# Substitutions at an antibody interface with Mpe_A2093

The target is Mpe_A2093, a UPF0225 family protein from Pseudomonadota. The site considered here spans several β-strands, their neighbouring loops and a small part of a helix.

Target sequence: MVPDAKHAPLPCPCGRPAYDRCCGRHVGTALPAPDAETLMRSRYSAFVLDRREHLLATWHASTRPAAIEPPPPGLRWLGLEVRQHRLTGPDAAEVEFVARSKLAGRAHRLHERSRFVRDQGRWFYLDGEIDPPVAG

The binder is an antibody Fv, with the starting sequence: VH: QVQLVQSGAEVKKPGASVKVSCKGSGYTFTDSRMHWVRQAPGQRLEWIGEIYPEYGITRYNQKFKGRVTLTVDISASTAYMELSSLRSEDTAVYYCAREIRGPQALDIWGQGTLVTVSS VL: DVVMTQSPLSLPVTPGEPASISCRSSQSLFLGMYGSLLNWYLQKPGQSPQLLIYGALNRFSGVPDRFSGSGSGTDFTLKISRVEAEDVGVYYCMQSLSDEYTFGQGTKVEIK

Numbering is sequential along each chain. Binder residues are labelled heavy or light, and unlabelled residues belong to the target. Each design is compared with the template, the best design up to that point. All structures and outcomes are computed predictions that have not been checked by experiment.

## The heavy CDR3 and light CDR1 loops

The first design carries heavy R101Q. In the template, this arginine lies against R115, D127 and G128, forming a salt bridge with D127 despite the like charge of R115. Predicted affinity decreases sharply, and no reliable binding pose emerges. A neutral glutamine presumably cannot replace the attraction to D127.

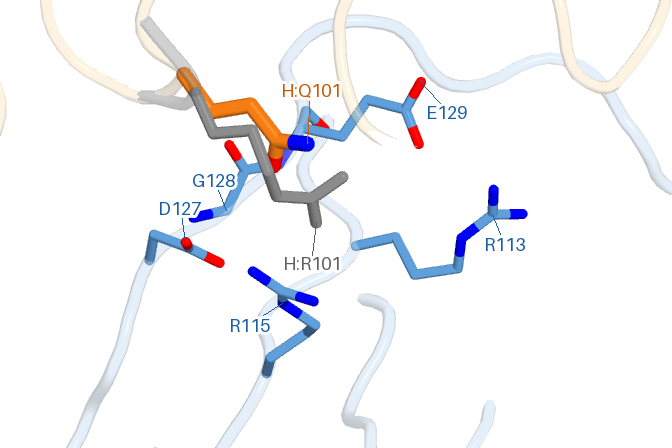
Heavy R101Q is overlaid on the template pose near R115, D127 and G128, with the old side chain gray, the new one orange and target residues blue. Throughout, dashed lines are the polar contacts of just the one model drawn; the text counts only contacts that most of the models share.

Light M33R replaces a methionine that rests against Y44, F47 and F97. The design ranks far worse, and its placement is uncertain. Burying a charge among these aromatic rings is probably costly.

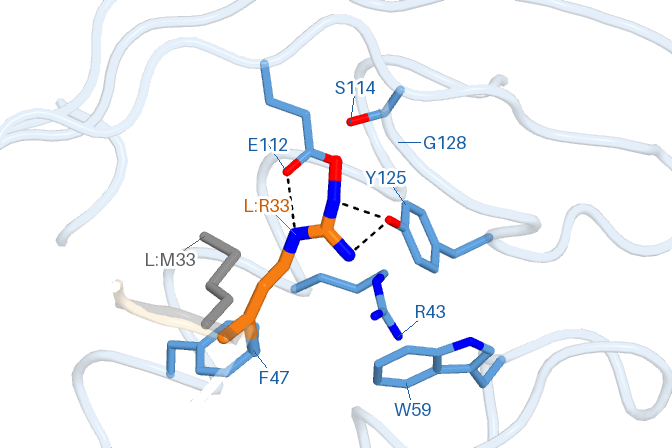
Light M33R is shown with F47, W59, E112 and Y125.

Heavy R59S and light Q27W alter two residues without steady target contacts. The pair comes out far behind in the prediction, with no dependable pose. The template's contacts do not explain this, and neither substitution can be singled out.

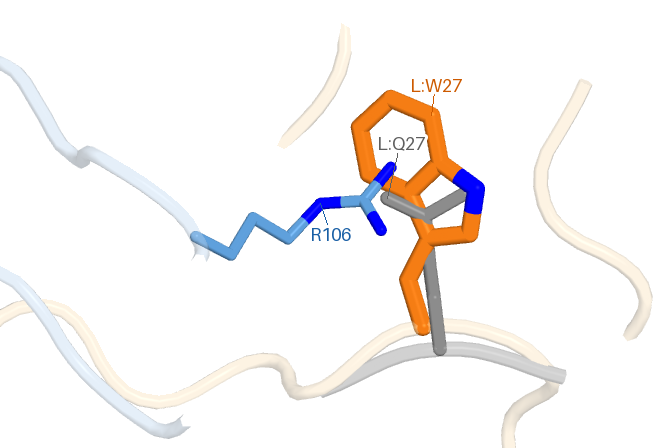
Light Q27W is overlaid on the template pose near R106.

Heavy G102Q adds a side chain to a glycine whose backbone hydrogen-bonds to that of G128. It is predicted to impair binding severely, leaving the complex poorly defined. So close an approach of the backbones may leave no room for glutamine.

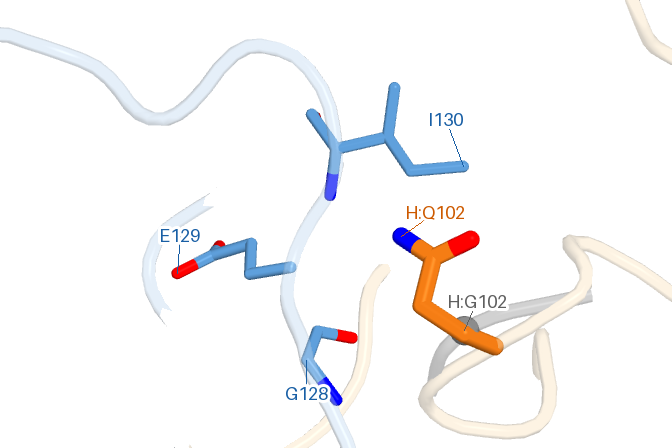
Heavy G102Q is placed on the template pose beside G128, E129 and I130.

In heavy Q104Y, tyrosine replaces a glutamine lying against I130. The modelled interface deteriorates greatly, and the Fv cannot be positioned with confidence. A rigid ring may fit poorly where a flexible chain is accommodated.

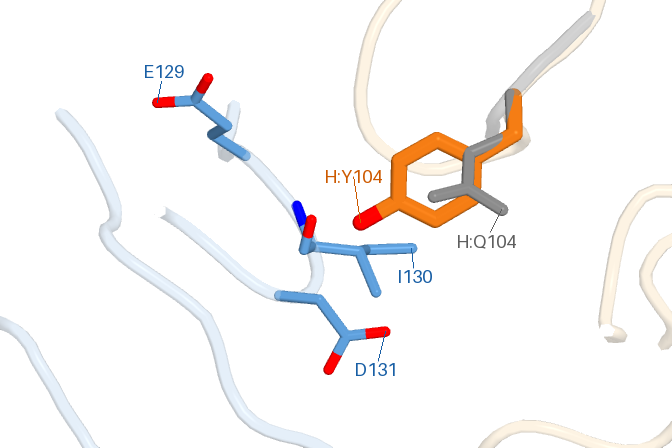
Heavy Q104Y is overlaid on the template pose with E129, I130 and D131.

Light S28K and light G32N change a serine that grazes L103 and a glycine that just reaches F47 and W77. Predicted affinity decreases steeply, with no trustworthy pose. A polar amide may suit this aromatic neighbourhood badly, although the lysine could also be responsible.

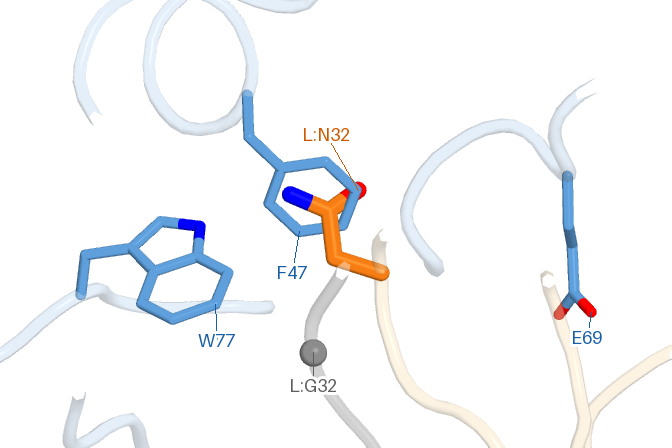
Light G32N is placed on the template pose near F47, E69 and W77.

Light M33V puts a short, branched side chain where methionine meets Y44, F47 and F97. This design ranks worse. Valine retains only the F47 contact, suggesting that the position needs reach as well as hydrophobicity.

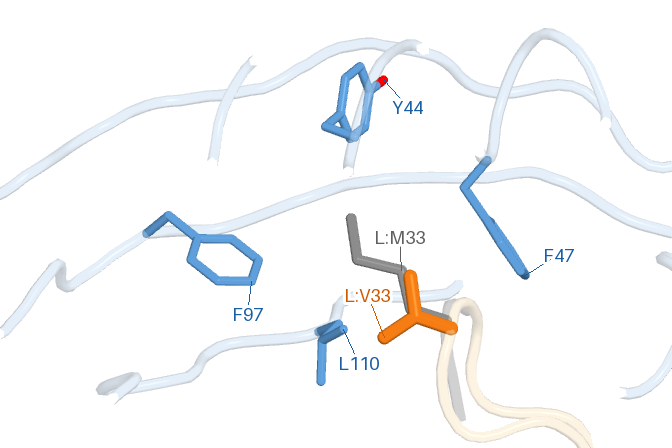
Light M33V is shown with Y44, F47, F97 and L110.

The next design combines heavy R59Y, at a position without steady contacts, with light Y34F. The original light tyrosine touches L110, E112 and I130 and hydrogen-bonds to E112 and Y125. The combination is predicted to impair binding greatly, and its pose is unresolved. Loss of the hydroxyl is a plausible cause, but both designs that alter heavy R59 fare badly, so that arginine may matter indirectly.

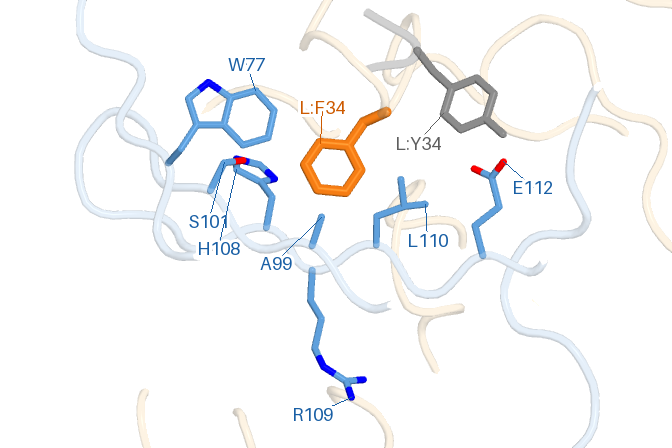
Light Y34F is shown with W77, H108, L110 and E112.

## The strands around E129 and L110

Heavy Y52R replaces a tyrosine that hydrogen-bonds to E129 and lies against both E129 and P133. Predicted affinity increases greatly, and this design becomes the template. The arginine forms a salt bridge with E129 and a hydrogen bond to the D131 backbone. Elsewhere, light M33 gains contact with L110 and light F30 trades F47 for L103, while heavy R33 loses its bond to D131. Pairing the acidic E129 with a full positive charge probably accounts for the gain.

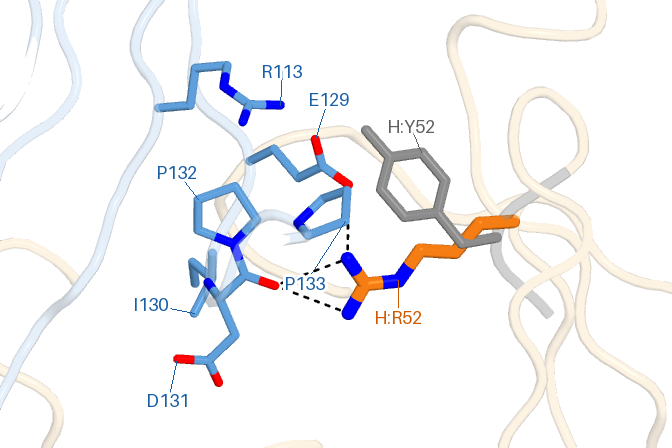
Heavy Y52R is shown with E129, D131 and P133.

Light L31D introduces an acid where leucine contacts L110 and I130. The design comes out far behind in the prediction. The aspartate makes a backbone hydrogen bond to H108 but gives up both hydrophobic contacts, and light Y34 loses its bond to E112. A carboxylate appears ill suited to this nonpolar patch.

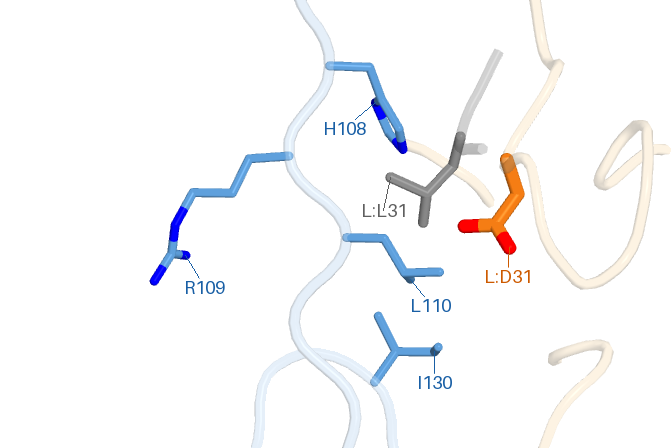
Light L31D is shown with H108, L110 and I130.

Heavy R33S shortens an arginine that, in this template, forms a salt bridge with E129 and hydrogen-bonds to the I130 backbone. The modelled interface deteriorates markedly. Serine makes no lasting contact and the pose shifts, suggesting that the arginine helps hold the Fv in register with this strand.

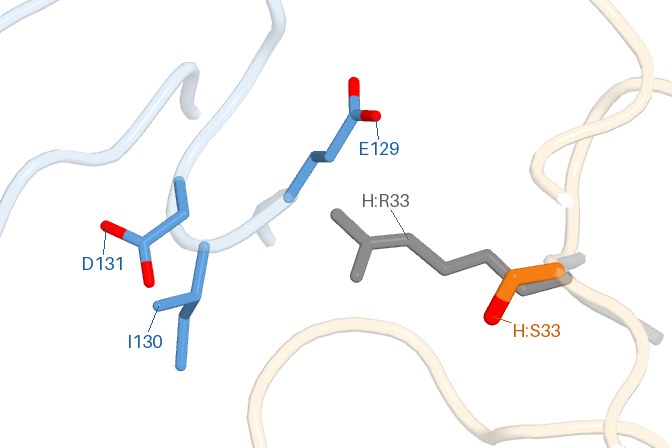
Heavy R33S is shown with E129, I130 and D131.

Heavy R101E reverses the charge of the residue paired with D127 and lying beside R115 and G128. It ranks far worse and yields no reliable pose. Although glutamate could in principle attract R115, the results for both glutamine and glutamate suggest that complementing D127 matters more.

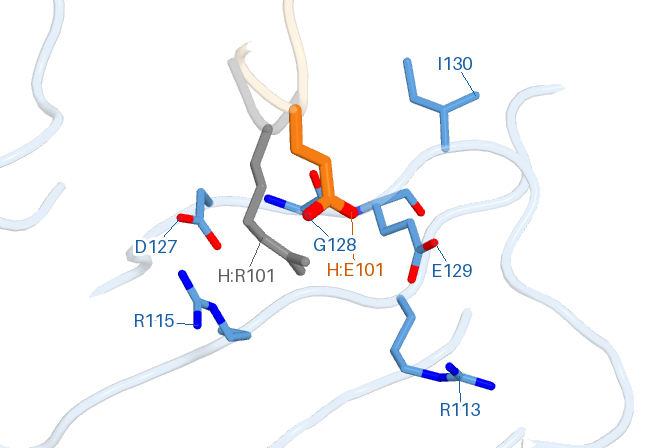
Heavy R101E is overlaid on the template pose near R113, R115 and D127.

## The loop from T63 to L75 and its neighbours

Light L57F enlarges a leucine that rests against E69. The substitution is predicted to improve binding and is carried into the template. Phenylalanine touches the same residue, so the contacts offer little explanation, though a flat ring may cover the loop more fully.

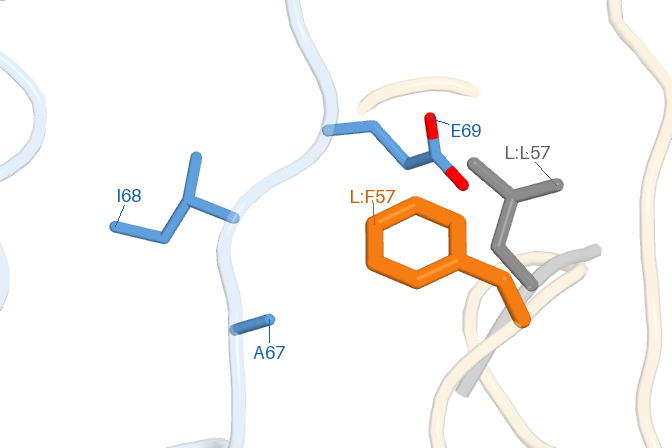
Light L57F is shown with A67, I68 and E69.

Heavy Q104K and light F30Y are made together. The glutamine touches I130, while the phenylalanine contacts P72, L75, L103 and H108 and makes a backbone hydrogen bond to H108. Predicted affinity is essentially unchanged, and the template is retained. Lysine still meets I130, and tyrosine exchanges H108 for E69. Light S36 gains hydrogen bonds to E69, whereas heavy D31 and heavy R33 lose their salt bridges, so gains and losses may cancel.

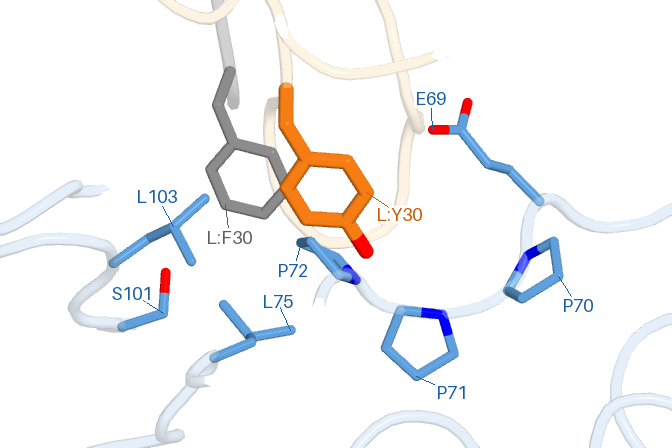
Light F30Y is shown with E69, P72, L75 and L103.

Heavy P103K replaces a proline without steady contacts, while light G32P replaces a glycine that now only brushes W77 and S101. This design comes out ahead in the prediction, and both substitutions enter the template. The lysine hydrogen-bonds to the T63 backbone, and the new proline nestles among L75, W77, S101 and H108. Light S36 also gains bonds to E69, although heavy G102 loses its bond to G128, heavy Q104 leaves I130 and heavy D31 parts from R115. Proline may fill a hollow and stiffen its loop, but its contribution cannot be separated from that of lysine.

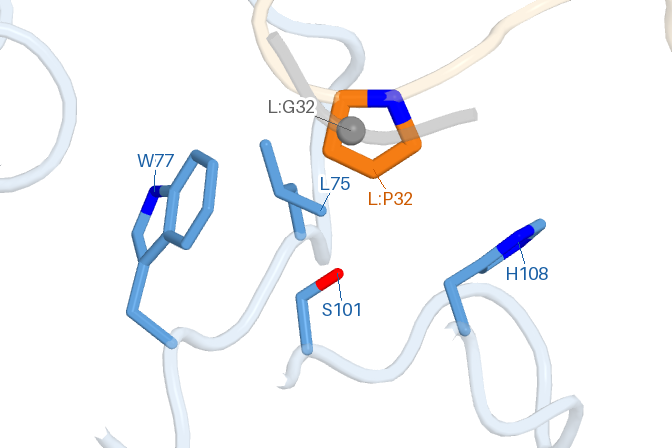
Light G32P is shown with L75, W77, S101 and H108.

## Contacts at P133, E69 and E112

Heavy R52M removes the arginine bonded to E129 and the D131 backbone, and light F57L restores leucine where phenylalanine now covers A67 and E69. The modelled interface deteriorates. Methionine lies against E129 and P133 without the polar bonds, and leucine reaches only E69. Either loss may contribute, in keeping with the earlier single substitutions at these positions.

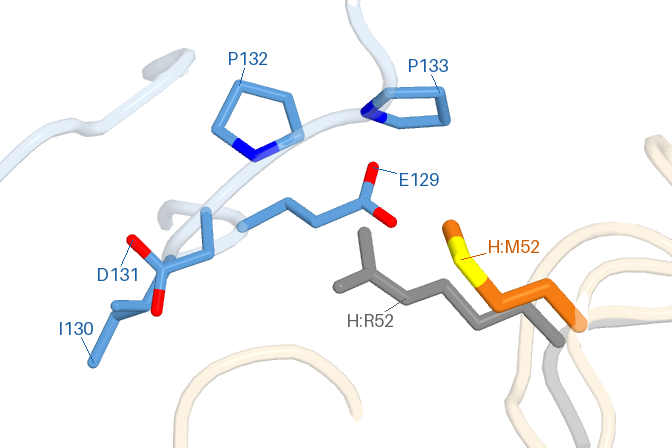
Heavy R52M is shown with E129, D131 and P133.

Heavy I57A trims an isoleucine touching P133, and light Y34N replaces the tyrosine that contacts L110, E112 and I130 and hydrogen-bonds to E112. The design ranks worse. Alanine loses steady contact and asparagine only skims the tyrosine's partners. Reduced packing at one or both positions probably outweighs a restored salt bridge between heavy D31 and R115.

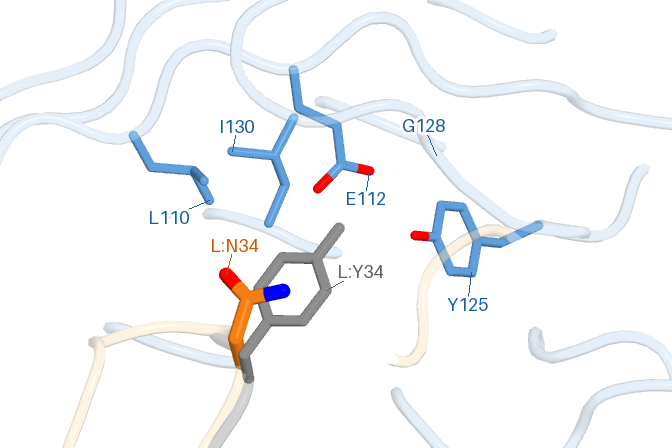
Light Y34N is shown with L110, E112 and I130.

## The interface as a whole

The best design overall carries heavy Y52R, heavy P103K, light G32P and light L57F. It ranks far better than the starting design, and its interface is predicted with confidence.

Its sequence is: VH: QVQLVQSGAEVKKPGASVKVSCKGSGYTFTDSRMHWVRQAPGQRLEWIGEIRPEYGITRYNQKFKGRVTLTVDISASTAYMELSSLRSEDTAVYYCAREIRGKQALDIWGQGTLVTVSS VL: DVVMTQSPLSLPVTPGEPASISCRSSQSLFLPMYGSLLNWYLQKPGQSPQLLIYGAFNRFSGVPDRFSGSGSGTDFTLKISRVEAEDVGVYYCMQSLSDEYTFGQGTKVEIK

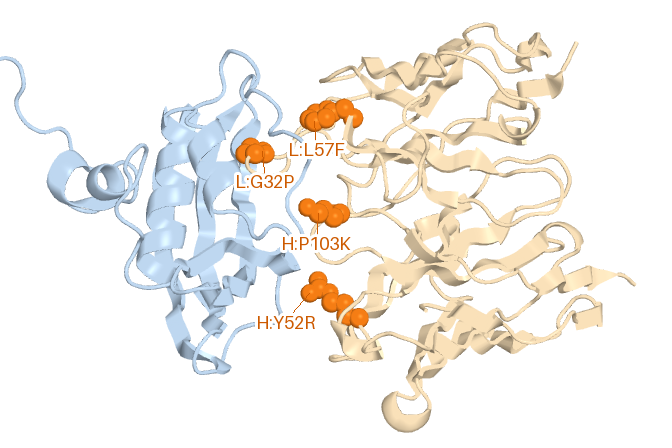
The final complex is shown with the target pale blue, the binder pale orange and the side chains that differ from the start as orange spheres.

On the heavy chain, the predictions favor long, positive side chains facing the acidic stretch from D127 to D131. Heavy R101 pairs with D127, heavy R52 with E129, and heavy R33 bonds to the I130 backbone. Glycine is preferred to glutamine at heavy 102, and a flexible side chain to an aromatic ring at heavy 104.

On the light chain, they favor hydrophobic packing: leucine at light 31, a long methionine at light 33 reaching F47, W77, F97 and L110, and phenylalanine at light 57 over A67 and E69. Proline at light 32, tyrosine at light 34, isoleucine at heavy 57, arginine at heavy 59 and lysine at heavy 103 are supported only by paired substitutions. The changes to avoid, according to the predictions, are removing the positive charges that face the acidic stretch, placing a charge at light 31 or light 33, and shortening side chains that reach the target's hydrophobic surface.